Biochemist: How does the starting minibinder sit on its target, a DUF4352 domain-containing protein from Halobacteria?

The target is: MHRRRVLGSVAGGLGMLLAGCGGSTVSGAVVSNDTPLSIAFEHAIQGTPSGTRLLVDVTAENTGSEPVTPDGEVPKLSCTFLDGAGRTLHRSGVQPVEPIAAGDSVAFQFQLGTQVSDVTRYELVGELVQEQD

The starting design is: EKDITFSFNKKDRENYEVKILKGKDKVEVRVSFDGDVLTVRVLPISPSDSKIKSIIVNIDGNNVTVTVIFAQ

Here is the predicted structure of the unmutated complex.
């Protein structure tokens, strides 16, 4: 068990308290999904003692009758966080390389702990990526 | 309840392979970069009796934390 996260100290800082952000102004969408998985999502903005965090919860479910197997092509789920000008702030993808049985699902959570006030939109992409030998 | 956590700095832009051997829950996590796009691959190491329930990716500045939660 190990922490490698180094946060800039807010305890030593003073100045104006950040006014509470007005409601949730972040919107999300699945902009494309080429996988055989059904993608559902929701998000939350969480205030913590260390700052604001944006959490995007994603469930990829196999609603078909056959397993989704990682033979040759592996599902990849990507999340891109964008600002109001459409500029990419952060992008990451996750590939769980294992079979997903019919009726099963895998959960992903994309958390952003920086620049949350700059985010206006997130975009989810499901794609099949060729397994590189 | 059962999870594995590790962290790395994305400014290094290096590909990592981390093998995590925890009882029967054996996984390999590979981190790769294609330009600015970070990809985290989680591969079970055979044999494994446990299934991956969820994968969490946290970005806090340049610090990336990956958590793998197993179903059991």
């Amino acid at each position: 068990m190990h922490r490698r996260r180094v946060l800039g100290s807010v305890a030593g800082g003073l100045g104006m308290l950040l006014a509470g952000c007005g409601g949730s102004t972040v919107s999300g969408a699945v902009v494309s999904n080429d996988t055989p998985l059904s993608i559902a999502f929701e998000h939350a903005i969480q205030g913590t003692p260390s700052g604001t965090r944006l959490l995007v919860d994603v469930t990829a479910e196999n609603t078909g009758s056959e397993p989704v197997t990682p033979d040759g092509e592996v599902p990849k789920l990507s999340c891109t966080f964008l600002d109001g000008a459409g500029r990419t702030l952060h992008r990451s993808g996750v590939q769980p390389v294992e079979p997903i049985a019919a009726g099963d699902s895998v959960a992903f959570q994309f958390q952003l702990g920086t620049q949350v006030s700059d985010v206006t939109r997130y975009e989810l992409v499901g794609e099949l990526v060729q397994e590189q030998d | 309840e059962k999870d594995i956590t590790f962290s790395f700095n994305k400014k290094d832009r290096e590909n990592y392979e981390v093998k995590i051997l925890k009882g029967k829950d054996k996984v390999e996590v590979r981190v790769s970069f294609d330009g600015d796009v970070l990809t985290v691959r989680v591969l079970p190491i055979s044999p494994s009796d446990s299934k991956i329930k969820s994968i969490i990716v946290n970005i806090d500045g340049n610090n990336v934390t990956v958590t793998v939660i197993f179903a059991q």

Structural biologist: Binder strand 4 pairs backbone to backbone with target Gly93, Gln95 and Val97, and strand 5 with target Ala107, Gln109, Gln111 and Gly113. Binder Ile55 nestles against target Val94, Pro96 and Phe108. These structures and binding effects are model predictions, so experiments might show something different. Each trial alters the template, meaning the best design so far.

Biochemist: What does I52R+I55Y do, in a loop and strand 5?

Structural biologist: It is predicted to impair binding. Binder Arg52 leaves target Glu98 for a salt bridge with Asp104, while binder Tyr55 keeps target Val94 and Phe108 but loses Pro96. The ring may fit this hydrophobic patch less well, though either change could be responsible.

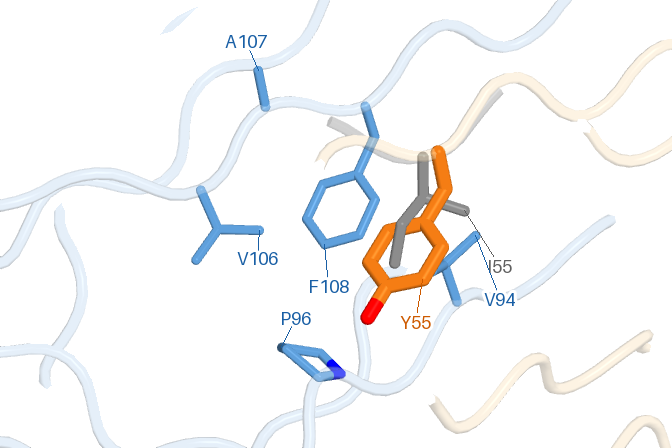
I55Y near target Val94, Pro96 and Phe108, with the old side chain gray, the new one orange and target residues blue. Dashes in these pictures mark polar contacts in a single prediction; only those that persist from model to model count as bonds in the text.

Biochemist: And V37L+N58A, on strands 4 and 5?

Structural biologist: Predicted binding is improved, making this the template. The longer binder Leu37 reaches target Ser92 as well as Arg91, and binder Ala58 still meets target Gln111. Neighboring binder Asp36 and Asp60 gain salt bridges to target Arg91 and Arg53, respectively, which may contribute.

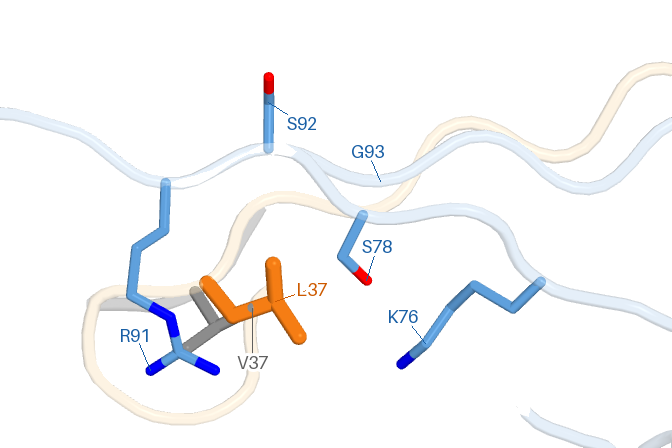
V37L beside target Arg91 and Ser92.

Biochemist: How about V42F+D60E, on the same strands?

Structural biologist: The predicted effect is negative. Binder Phe42 keeps its backbone bonds and adds contact with target Val94, while binder Glu60 retains the bridge to target Arg53. These contacts leave the decline unexplained.

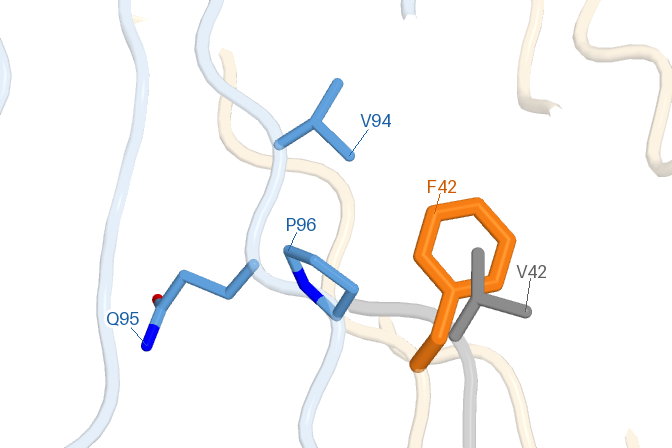
V42F beside target Val94, Gln95 and Pro96.

Biochemist: What comes of L38F+S54D+V57K?

Structural biologist: It scores far below the template. Binder Phe38 and Asp54 keep their predecessors' contacts. Binder Lys57 adds hydrogen bonds to target Ser92 and Gly93 and lies against Phe110. Burying a charge in place of valine could cost more than those bonds repay, though this trial does not isolate it.

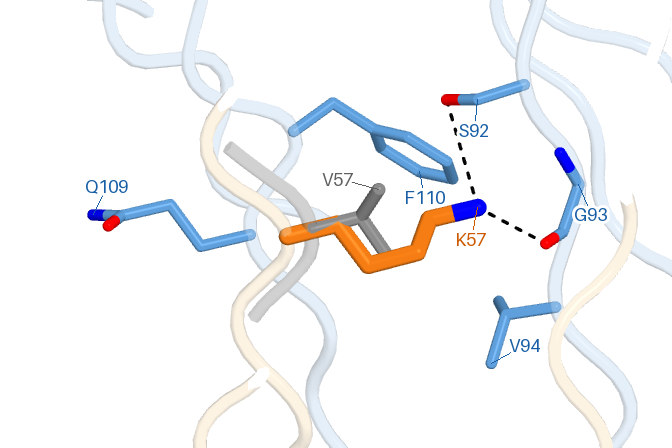
V57K among target Ser92, Gly93 and Phe110.

Biochemist: What about L43K, on strand 4?

Structural biologist: It is expected to enhance affinity and joins the template. Like leucine, binder Lys43 rests against target Val97. Its charge may suit the nearby acidic target loop, although no new salt bridge appears.

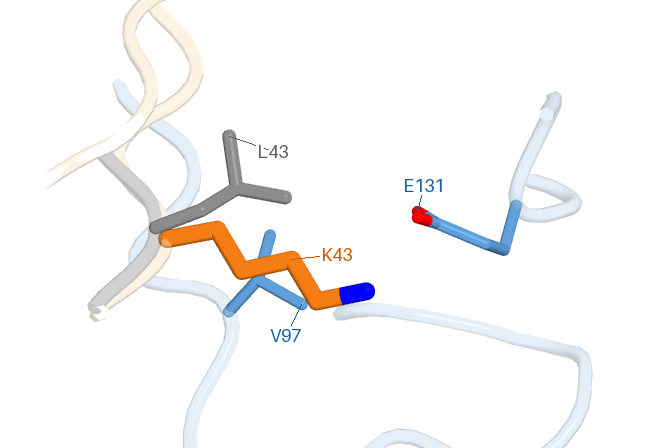
L43K near target Val97 and Glu131.

Biochemist: And K2I+S46P+I59A?

Structural biologist: Predicted binding is essentially unchanged, so the template stays. Binder positions 2 and 46 have no lasting target contact. On strand 5, binder Ala59 keeps its backbone bonds and touches target His90, but loses Leu112. The binder also repositions, losing its Asp36 salt bridge.

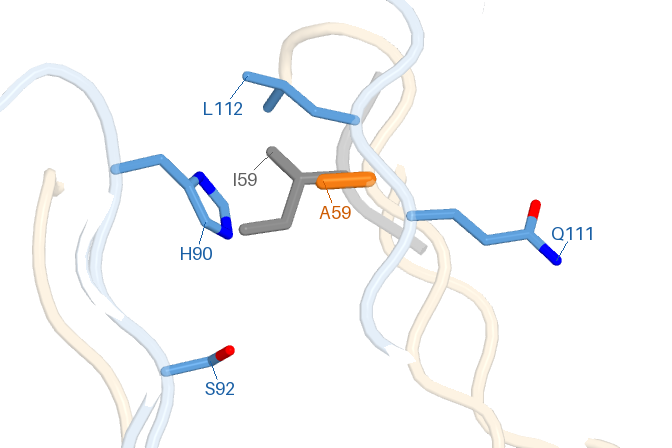
I59A near target His90 and Leu112.

Biochemist: What if the combination is I20L+V29I+I59A?

Structural biologist: That scores above the template and replaces it. Binder Ala59 again gives up target Leu112, while binder Lys10 now leans on target His90. Binder positions 20 and 29, in strands 2 and 3, lie outside the interface and might act through the fold. No single change can take the credit.

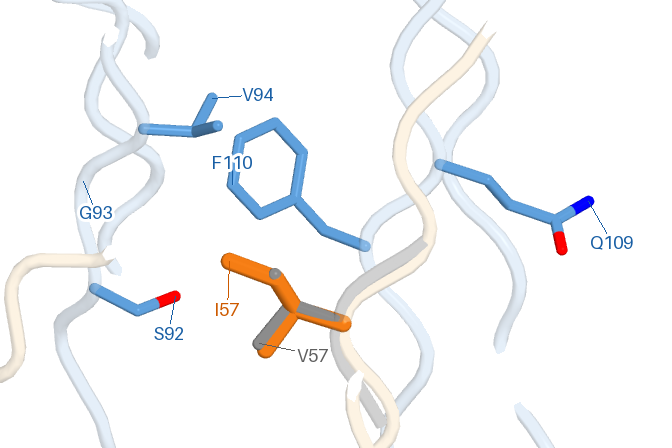
V57I near target Val94, Gln109 and Phe110.

Biochemist: How does L37W fare?

Structural biologist: The predicted effect is neutral.

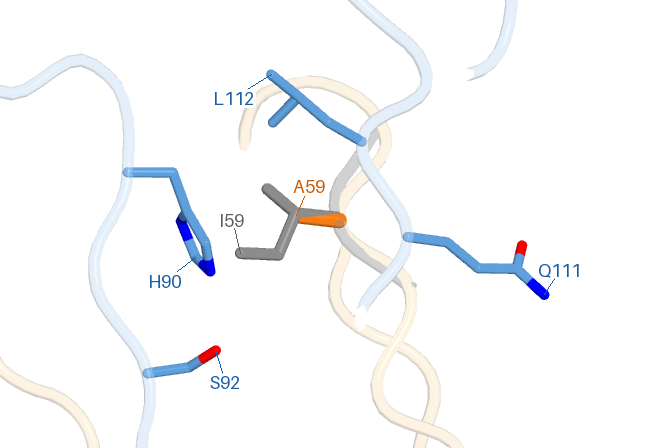
I59A beside target His90, Gln111 and Leu112.

Structural biologist: The larger binder Trp37 adds target Ser78 to leucine's contacts, but binder Lys10 lets go of target His90. Gains and losses may cancel, and leucine stays.

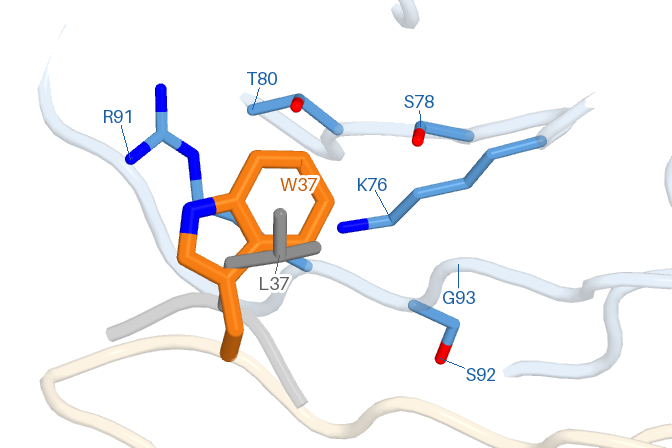
L37W near target Ser78, Arg91 and Ser92.

Biochemist: And D36F+K43R+V57I, the trial on the template just before I20L+V29I+I59A?

Structural biologist: Predicted binding is reduced against that template. Binder Arg43 gains bridges to target Glu131 and Asp133, and binder Ile57 reaches target Val94. But binder Phe36 only grazes target Arg91, and that lost salt bridge may outweigh the additions.

Biochemist: Returning to the current template, what does T39H+V42H+K51Y do?

Structural biologist: It is expected to reduce affinity. Binder position 39 loses target Lys76 and Gln95, position 42 loses its backbone pairing, and loop position 51 trades its bridge to target Asp104 for glancing contact. The binder settles differently, perhaps because the histidines disturb strand 4.

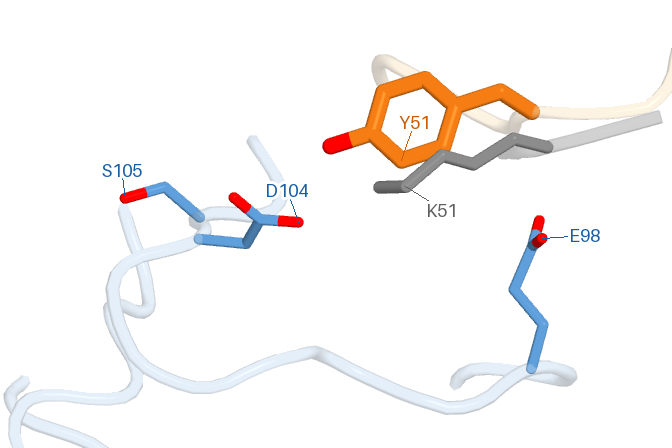
K51Y near target Glu98, Asp104 and Ser105.

Biochemist: And L37F+A58D+A59V?

Structural biologist: It scores about level with the template and is not kept. Binder Asp58 bridges to target Arg53, and binder Val59 recovers target Leu112. Possibly offsetting this, binder Phe37 loses target Ser92, and binder Asp36 loses its salt bridge.

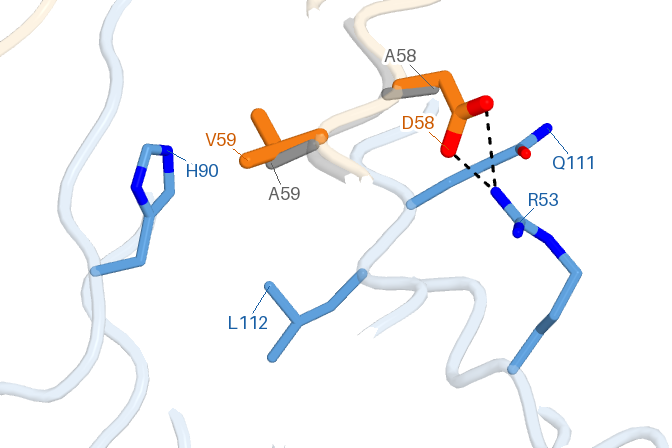
A59V and A58D near target Arg53, His90, Gln111 and Leu112.

Biochemist: What about a polar side chain, L37Q?

Structural biologist: Predicted binding is about the same, so leucine remains. Binder Gln37 keeps target Arg91 and Ser92 and adds hydrogen bonds to Lys76 and Ser78. These may merely replace bonds to water.

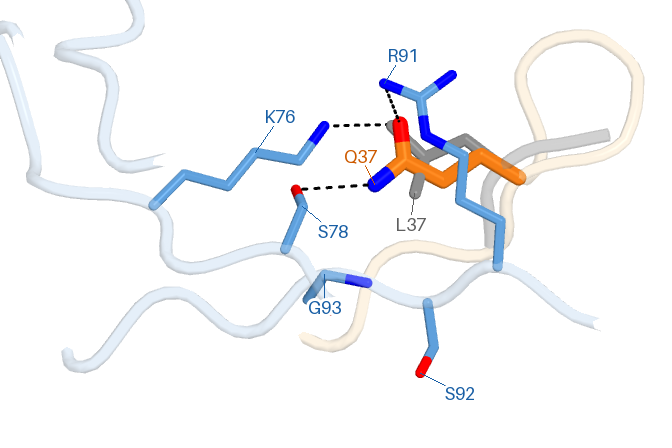
L37Q among target Lys76, Ser78, Arg91 and Ser92.

Biochemist: How does D3S+L21S+S32T do, across strands 1 to 3?

Structural biologist: The predicted effect is positive, and all three enter the template. None of these positions consistently touches the target before or after, so the contacts offer no explanation.

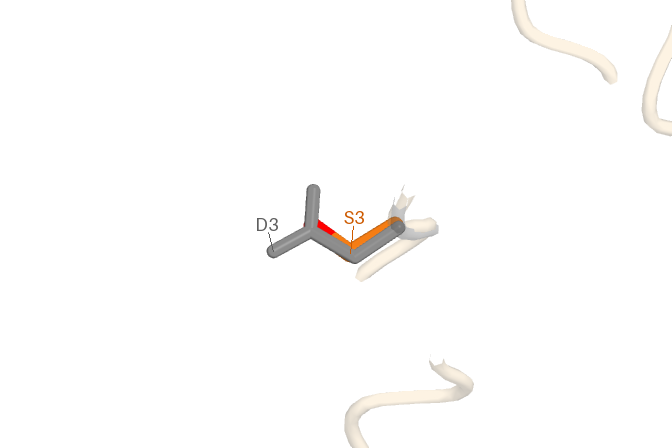
D3S, with no target residue close enough to draw.

Biochemist: And V64H, on strand 6?

Structural biologist: Expected affinity hardly moves, and valine stays. Either side chain only brushes target His90. Binder Val57 gains contact with target Val94, while binder Lys10 loses target His90 and binder Asp36 loses its bridge.

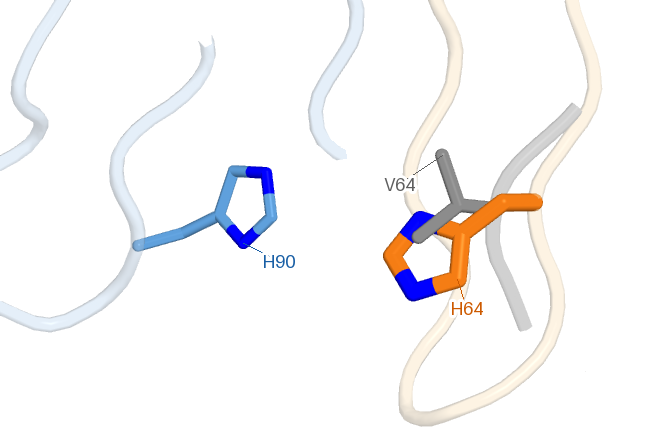
V64H near target His90.

Biochemist: What does the loop change G61F do?

Structural biologist: It scores about the same as the template, which stands. Binder Gly61 makes a backbone hydrogen bond to target Thr114, whereas phenylalanine just skims that residue, suggesting the bond matters little.

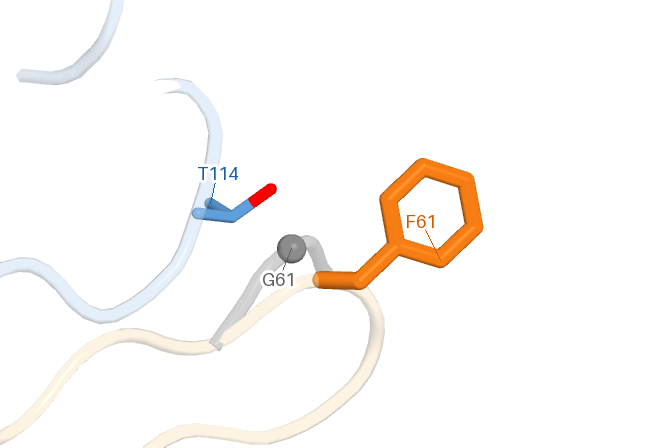
G61F near target Thr114.

Biochemist: And D36E, in the loop before strand 4?

Structural biologist: This change is predicted to impair binding. Binder Glu36 loses the bridge to target Arg91, the binder moves, and its Leu37 leaves target Arg91 and Ser92. Since the charge is conserved, side-chain length seems to matter.

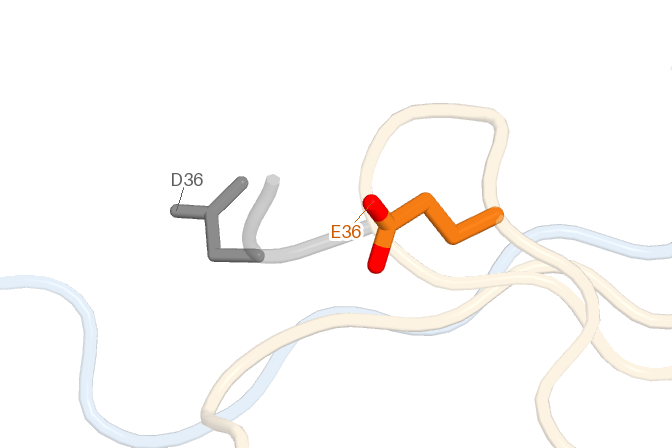
D36E, with the old binder overlaid on the new pose and no target residue close enough to draw.

Biochemist: What happens with K10M+R41I+V42N?

Structural biologist: Predicted binding is sharply reduced. Binder Met10 touches target His90 without lysine's hydrogen bond. Binder Ile41 loses arginine's contacts with target Gln95, Val97 and Glu131, and binder Asn42 loses the backbone pairing. The binder is displaced, plausibly because this end of strand 4 detaches.

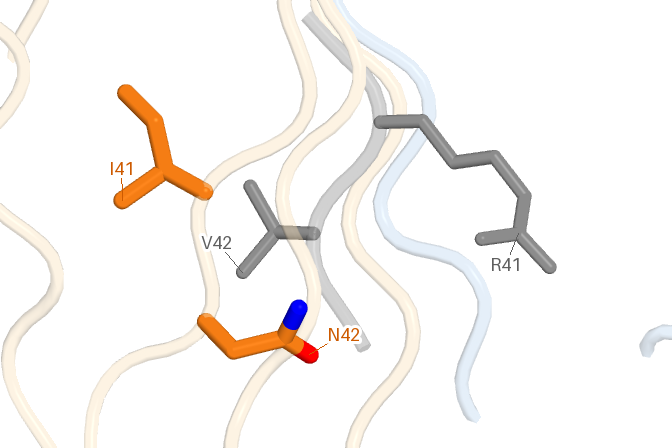
R41I and V42N, with the old binder overlaid on the new pose and no target residue close enough to draw.

Biochemist: And K10M alone?

Structural biologist: The predicted effect is negligible, so lysine stays. Binder Met10 again meets target His90 without the hydrogen bond. That points to R41I, V42N or both as the likely cause of the previous drop.

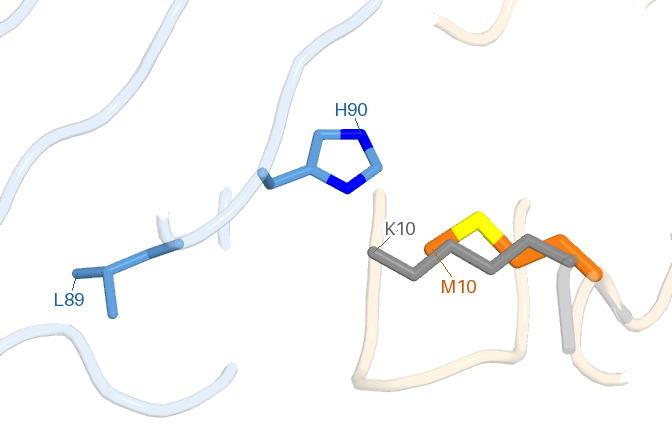
K10M beside target Leu89 and His90.

Biochemist: Which design is best overall?

Structural biologist: The template carrying D3S+I20L+L21S+V29I+S32T+V37L+L43K+N58A+I59A, whose predicted binding is far better than the start's, with a confidently modelled interface.

Its sequence is: EKSITFSFNKKDRENYEVKLSKGKDKVEIRVTFDGDLLTVRVKPISPSDSKIKSIIVAADGNNVTVTVIFAQ

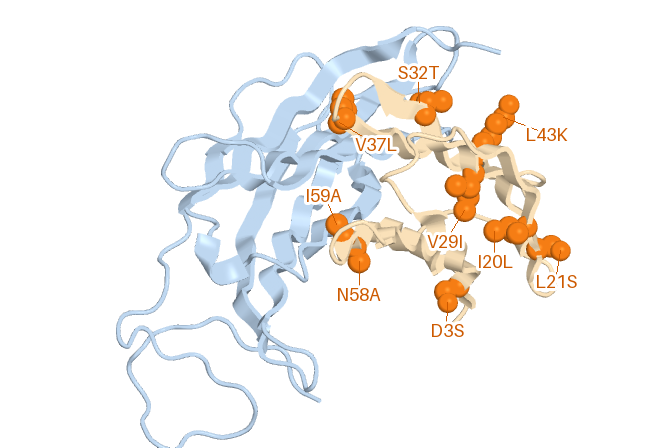
The final complex, with the target pale blue, the binder pale orange and side chains that differ from the start as orange spheres.

Biochemist: So what does this target want from a binder?

Structural biologist: The predictions favor two strands pairing with the target's backbone, through binder positions 38 to 42 and 53 to 59. Along them, they favor aliphatic side chains at binder Val42, Ile55 and Val57, with Thr39 reaching target Lys76. Around that core, binder Asp36 and Asp60 complement target Arg91 and Arg53, while binder Arg41 and Lys43 bring positive charge near target Glu131. Binder position 37 accepts leucine, glutamine or tryptophan, and alanine suffices at 58 and 59.

The predictions argue against lengthening binder Asp36. Less certainly, because these changes come in combinations, they disfavor replacing binder Arg41 or Val42, or placing tyrosine at 55 or lysine at 57. Extra contacts alone do not reliably improve predicted binding.